The FtsK gamma domain-containing protein poses a problem of mixed chemistry. Its site combines flexible, positively charged side chains with polar amides, aromatic rings and exposed loop backbone. A binder must compensate for the water it displaces from the polar groups while fitting closely against the nonpolar surface between them. The candidate here is a three-helix minibinder of 63 residues.

Target sequence: MTEYDNYFQAAAILVVQRQMSNTSLIQRKFRIGYNRAGRIVNQLEEAGIVGKFKGAAPRDVLIKDIVSLEERLSDMELGEQRLSDPCWDNREWI

Starting binder sequence: PSFEEVMYEYLSEEERDAVGNAIVAIVDEVEARFGISEKEEIELLEALQKIAAKEIVRIKENQ

Modelled complex:
Amino acid sequence: MTEYDNYFQAAAILVVQRQMSNTSLIQRKFRIGYNRAGRIVNQLEEAGIVGKFKGAAPRDVLIKDIVSLEERLSDMELGEQRLSDPCWDNREWI
Amino acid sequence: PSFEEVMYEYLSEEERDAVGNAIVAIVDEVEARFGISEKEEIELLEALQKIAAKEIVRIKENQ
């Protein structure tokens, strides 16, 4: 799976802020079906934001704060964008 | 067992959406009618899930 759900980033933020990986939390927040929310949780696992499904126990939330999450998400975006320079490194707006 | 475990181990894909959507609809209606706090919404959601998980297991194992 190489494409993330449109709600992926917002769901990641929610999970880290709440320190909860509850599928129904995502379902309710974004007003989507339960199964789509579950697929988003699987994407969070693939990105290293939540741990593996543990059966009777909730998944671990592996990212502890928003700063760490922003770094993880930036690394994913930078890997996709082929940015040779950061946007702020382009001095052309000055 | 956890609600998520019950949803995937006991229910079909169609049943999961039906049950999950129904629980959220209850929470949404209570919030809309009574203006409960976000903390209360989460507590209600968790309470409904706990009850649903226990009853789904009981029903499916008696079929």

All structures and outcomes described here are computed, so each verdict reflects a predicted interface rather than a measured affinity. Each variant is made from, and compared with, the best design so far, called the template.

Initially, the binder's N-terminus and first helix lie against target Y34 and the loop from F53 to R59. Its second helix runs from target N35 to Q27 and R28, and its third meets target R18, S24 and R28.

For this binder, E5A/D17E is predicted to help binding. In the first helix, binder E5 rests against target G55, whereas the smaller A5 touches both G55 and F53. In the second, binder E17 keeps the aspartate's hydrogen bonds to the backbone of target Y34 and N35 and adds contact with G33, although binder residues 16 and 17 give up their bonds to the N35 side chain in this model. A snugger fit at the loop or the longer reach of glutamate could explain the gain. Both mutations enter the template.

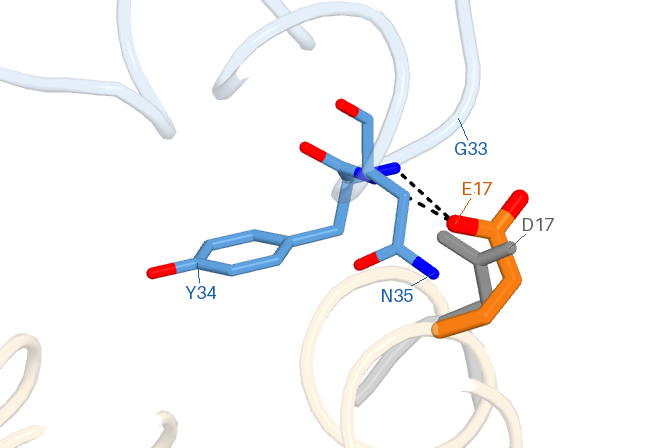
D17E beside target G33, Y34 and N35, with the old side chain in gray, the new one in orange and target residues in blue. Throughout, dashed lines are the polar contacts of just the one model drawn; the description keeps to bonds found in a majority of the models.

The G20A/V24N mutant is expected to bind the target about as well as the template does. Within the second helix, A20 puts a methyl group against target Y34, which glycine only grazes, and N24 replaces valine's packing against target Q27 and R28 with hydrogen bonds. Binder E13 gains a salt bridge to target R39, but binder N21 loses its bonds to target Q27 and Y34. The gains and losses may cancel, and the template is unchanged.

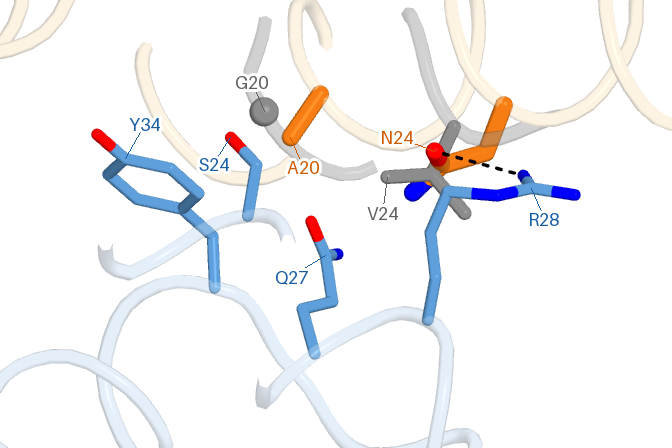
V24N and G20A with target S24, Q27, R28 and Y34.

With N21D/E38D included, the binder is predicted to outbind the template by a wide margin. Binder D21 keeps the hydrogen bond to target Q27 but drops that to the Y34 backbone, while D38, in the third helix, loses the salt bridge to target R18. Elsewhere, binder S2 gains a backbone hydrogen bond with target G55 and contact with A57, and binder R16 regains target N35. Contacts at the mutated positions do not explain the gain, though an added negative charge may suit this basic surface. The pair is carried forward.

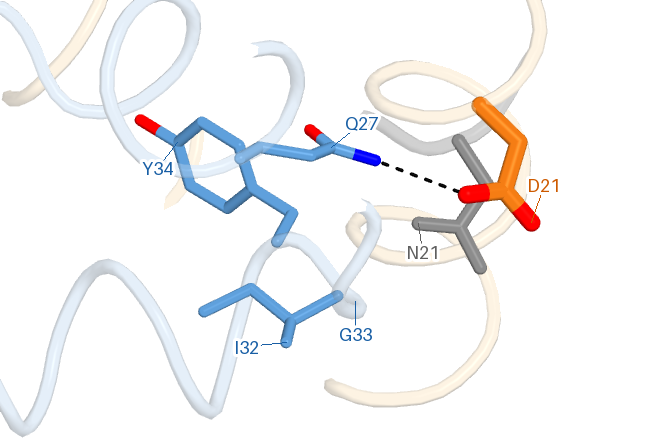
N21D with target Q27, I32, G33 and Y34.

Our model suggests that A5M/E17F severely hinders recognition of the target. No reliable binding arrangement emerges, so the new contacts are unknown. Phenylalanine cannot accept the hydrogen bonds that binder E17 receives from target Y34 and N35, and methionine may crowd the target loop. Neither is kept.

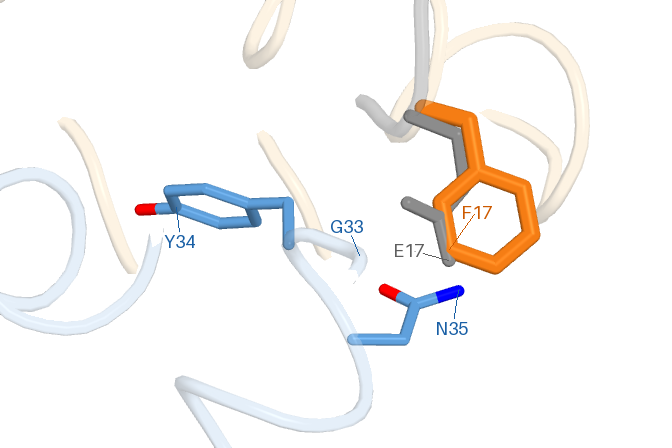
E17F with target G33, Y34 and N35.

For this binder, R16N/V24N is computed to hinder binding greatly, leaving its placement uncertain. In the template, binder R16 lies against target Y34 and bonds to N35, a span that asparagine probably cannot cover. V24N was tolerated earlier, but alongside G20A and in a different template, so the loss cannot be assigned to R16N alone.

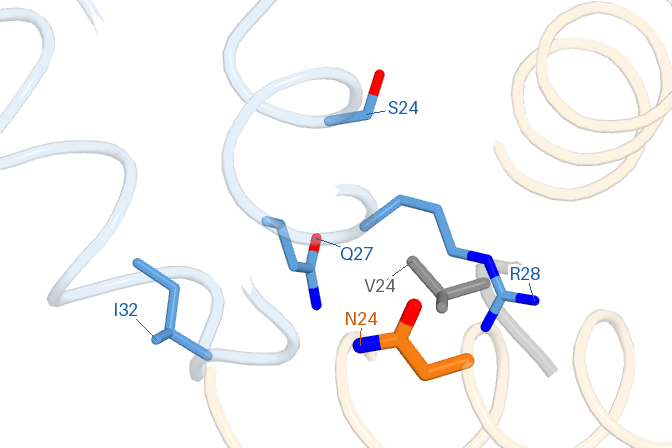
V24N with target S24, Q27, R28 and I32.

The A5F/E41N mutant is expected to bind far less avidly than the template. Binder F5 still touches target F53 and G55, but N41, in the third helix, gives up the glutamate's salt bridge to target R28. Binder E31 now pairs with that arginine, without rescuing the design. Either the lost charge or the added bulk could be responsible.

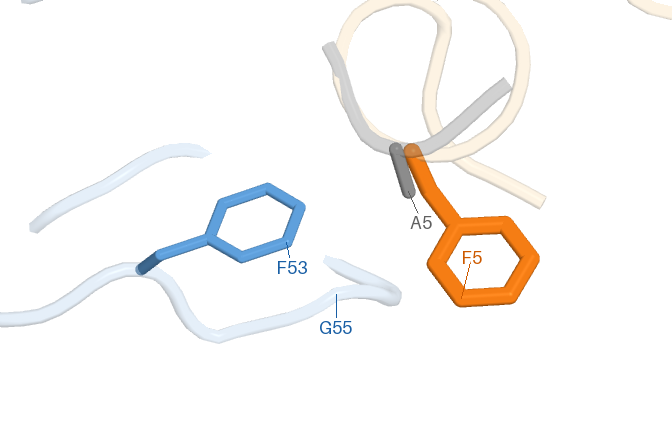
A5F with target F53 and G55.

As long as D28T is included, the binder is predicted to fall far short of the template. Binder D28, in the second helix, forms salt bridges with target R28 and R31, whereas neutral threonine makes no lasting contact. Binder L45 and Q49 also lose hold of target L25 and N22, respectively. This single mutation suggests that the carboxylate anchors its own helix and helps seat the next.

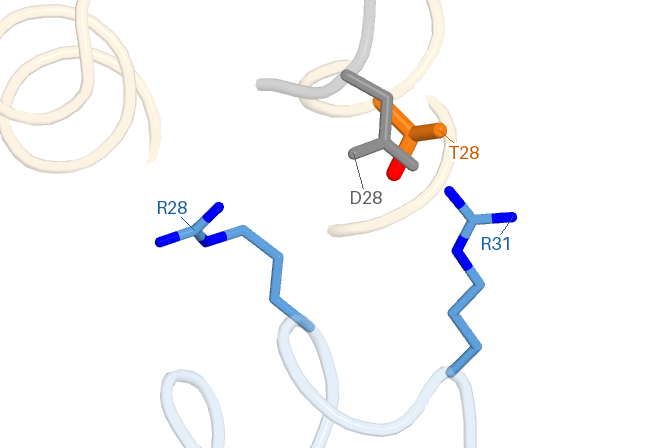
D28T with target R28 and R31.

Our model suggests that V24L strongly impairs recognition. Leucine lies against target Q27 and R28 just as valine does, but the binder's N-terminal contacts shift. Binder S2 loses its backbone-to-backbone bond with target G55 and its contact with A57, and binder E4 trades its salt bridge to target R59 for a hydrogen bond to T23. A slightly larger side chain at the centre may thus displace a distant edge of the interface.

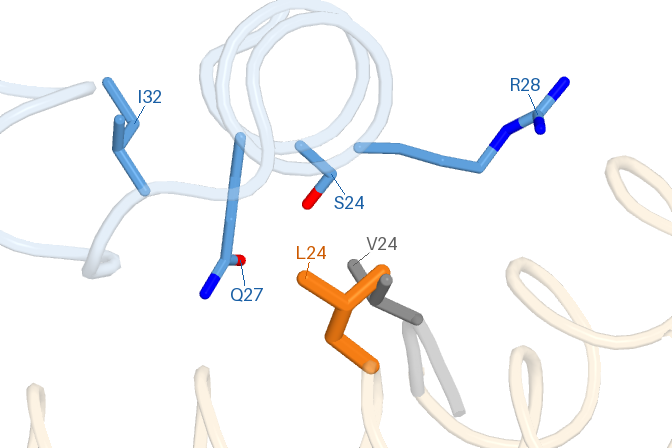
V24L with target S24, Q27, R28 and I32.

For this binder, E17Y is predicted to hinder binding severely, and no dependable complex is obtained. Binder E17 accepts hydrogen bonds at the start of the target helix bearing Y34 and N35, where exposed backbone amides naturally suit a carboxylate. A bulky, neutral ring is probably a poor substitute, consistent with the earlier variant containing E17F.

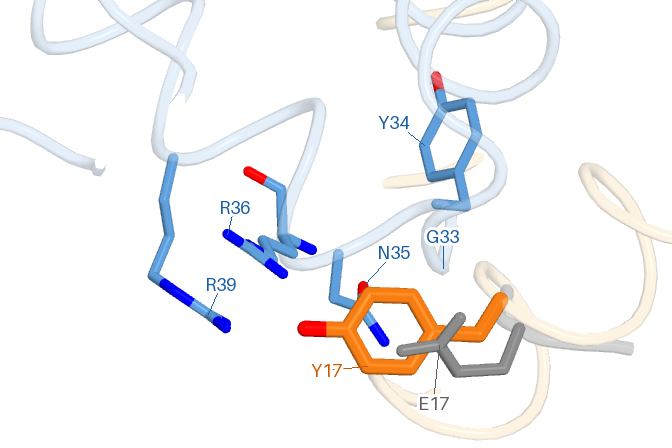
E17Y, laid onto the earlier design's pose, with target G33, Y34, N35, R36 and R39.

The Y8Q/L45Y mutant is expected to bind much less avidly than the template, and it cannot be placed with confidence. Binder Y8, in the first helix, normally leans on target Y34, while L45, in the third, covers target S24 and L25. Removing a ring from the former patch may cost packing, and adding one to the latter may cause crowding.

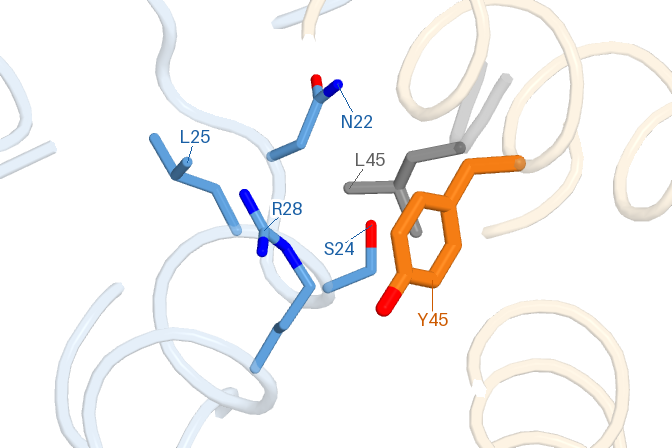
L45Y with target N22, S24, L25 and R28.

With E4Q/E17T included, the binder is predicted to underperform the template. Binder Q4 stays against target F53 but lacks the charge to pair with R59. Binder T17 bonds to target N35, yet no longer reaches G33 or the Y34 backbone. Partial retention of these contacts may explain why the loss is milder than in the variants with a ring at position 17.

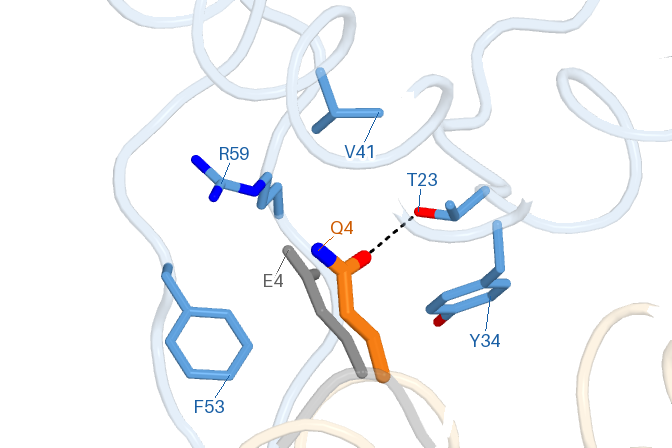
E4Q with target T23, Y34, V41, F53 and R59.

Our model suggests that M7L/V24D greatly hinders recognition, with no trustworthy pose to inspect. In the template, binder M7 touches target Y34, and binder V24 fits against target Q27 and R28. Despite the nearby arginine, aspartate may be costly to bury there, and branched leucine may fit the ring less well than flexible methionine.

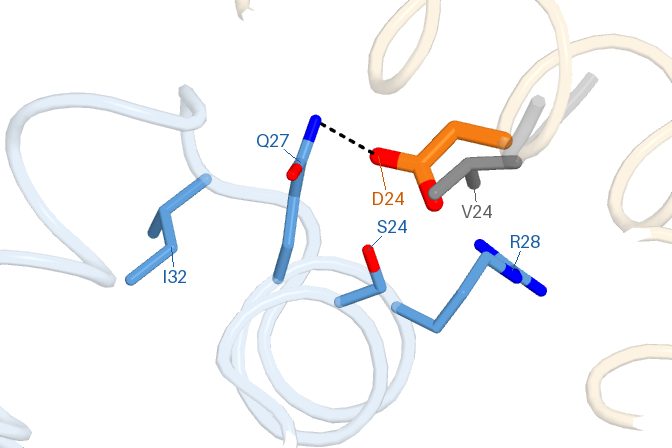
V24D with target S24, Q27, R28 and I32.

For this binder, E31V/Q49K is computed to weaken binding substantially. Binder position 31 only skims target R28 with either side chain. The clearer change is in the third helix, where Q49 hydrogen bonds to target N22 and S24 and lysine scarcely meets them. Exchanging that amide for a positive charge near a basic target is a plausible cause, although E31V also removes a negative charge.

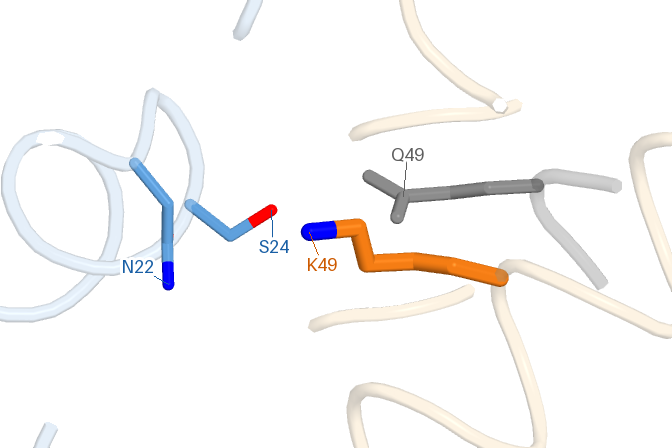
Q49K with target N22 and S24.

The E4N/R16Q mutant is expected to bind far less avidly than the template. Its position on the target is unresolved, but both replacements are shorter and neutral. They probably compromise the contacts of binder E4 with target F53 and R59, and of binder R16 with target Y34 and N35.

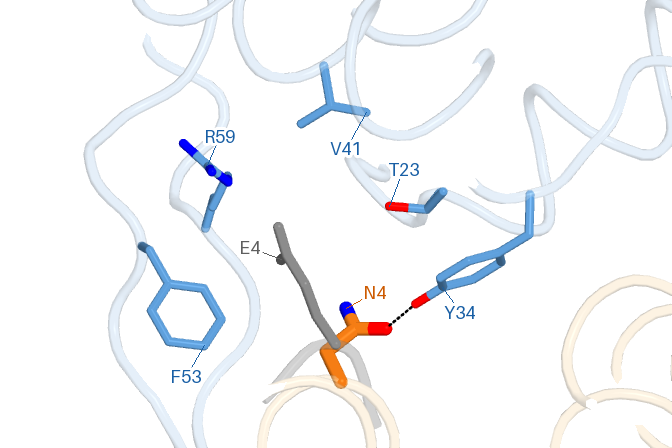
E4N with target T23, Y34, V41, F53 and R59.

As long as V24Q is included, the binder is predicted to trail the template badly. Glutamine preserves the packing against target Q27 and R28 and adds hydrogen bonds to R28 and the target S24 backbone. However, binder S2 and E4 lose the same loop contacts as with V24L. New local bonds apparently cannot offset the disturbance from a longer side chain.

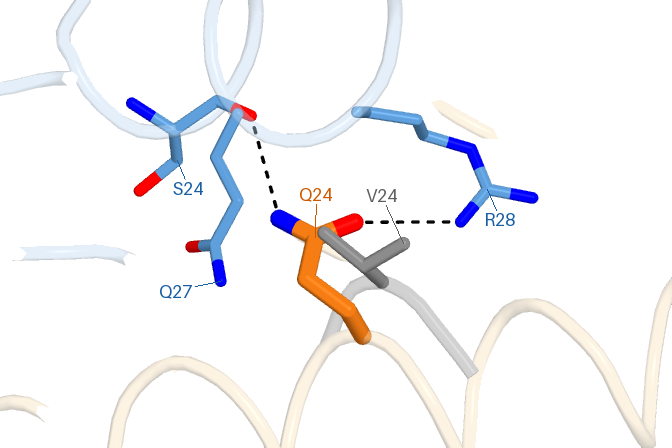
V24Q with target S24, Q27 and R28.

Our model suggests that L45I enhances recognition of the target. Isoleucine keeps the contact with target L25 and releases S24. Around it, binder E31 gains a salt bridge to target R28, while binder D38 settles against target R18 and binder E41 pairs with the same arginine. Moving the side-chain branch nearer the backbone may let these acids approach their partners. This variant becomes the template.

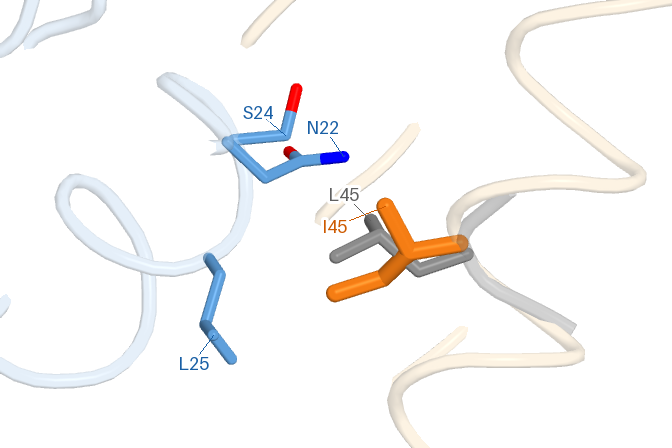
L45I with target N22, S24 and L25.

For this binder, G20Y/E46K is predicted to hinder binding severely, and no convincing complex results. Binder G20 only brushes target Q27 and Y34, as binder E46 does target M20 and N22, so lost contacts explain little. Tyrosine may overfill a space that earlier accommodated alanine, and lysine may be repelled by the basic surface.

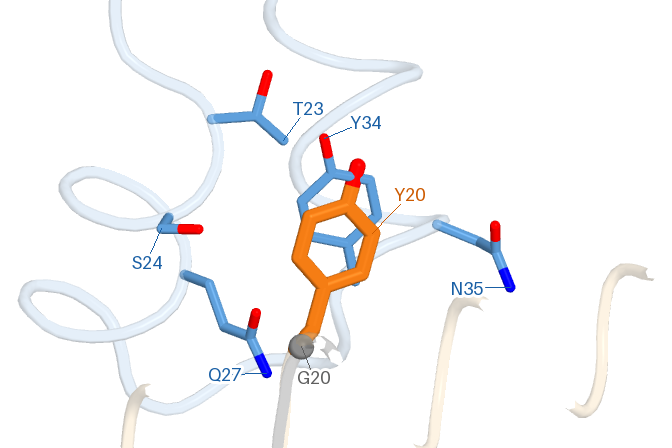
G20Y, laid onto the earlier design's pose, with target T23, S24, Q27, Y34 and N35.

The M7E/E13R mutant is expected to bind less avidly than the template. Binder E7 still touches target Y34 and adds a hydrogen bond to it, but binder Y8 loses contact with the ring. Binder R13 retains the bond from its own backbone to target N35. A more polar environment for the ring, or the charge reversal at position 13, may account for the decline, and neither mutation is kept.

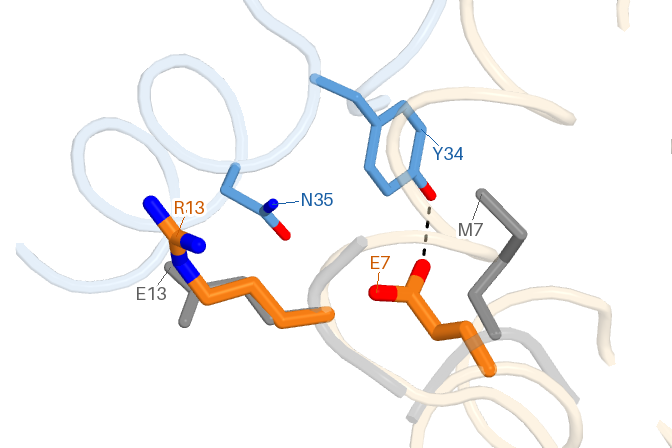
M7E and E13R with target Y34 and N35.

The best design overall is therefore E5A/D17E/N21D/E38D/L45I, which has a confidently modelled interface and is predicted to bind far better than the starting design.

Final binder sequence: PSFEAVMYEYLSEEEREAVGDAIVAIVDEVEARFGISDKEEIELIEALQKIAAKEIVRIKENQ

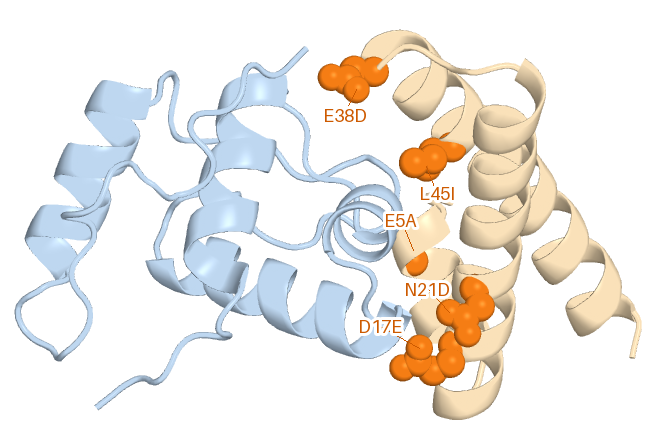
The final complex, with the target in pale blue, the binder in pale orange and the side chains that differ from the start as orange spheres.

The predictions favor an acidic binder face built around closely fitted nonpolar residues. The clearest cases are binder D28, paired with target R28 and R31, and binder E17, on the backbone of target Y34 and N35. Mutations made in pairs give less direct support to acids at binder positions 4, 21 and 41, to R16 beside target N35, and to the Q49 amide at target N22 and S24. For packing, the favored arrangement has compact, beta-branched side chains at binder V24 and I45, a small A5 against the target loop, and binder F3, M7 and Y8 around target Y34.

The predictions argue against lengthening binder residue 24, placing a ring at 17 or removing the acid at 28. More tentatively, they disfavor bulk at 5, 20 and 45, and new positive charges facing the target. Throughout, an extra hydrogen bond appears to matter less than a side chain's ability to leave the rest of the interface seated.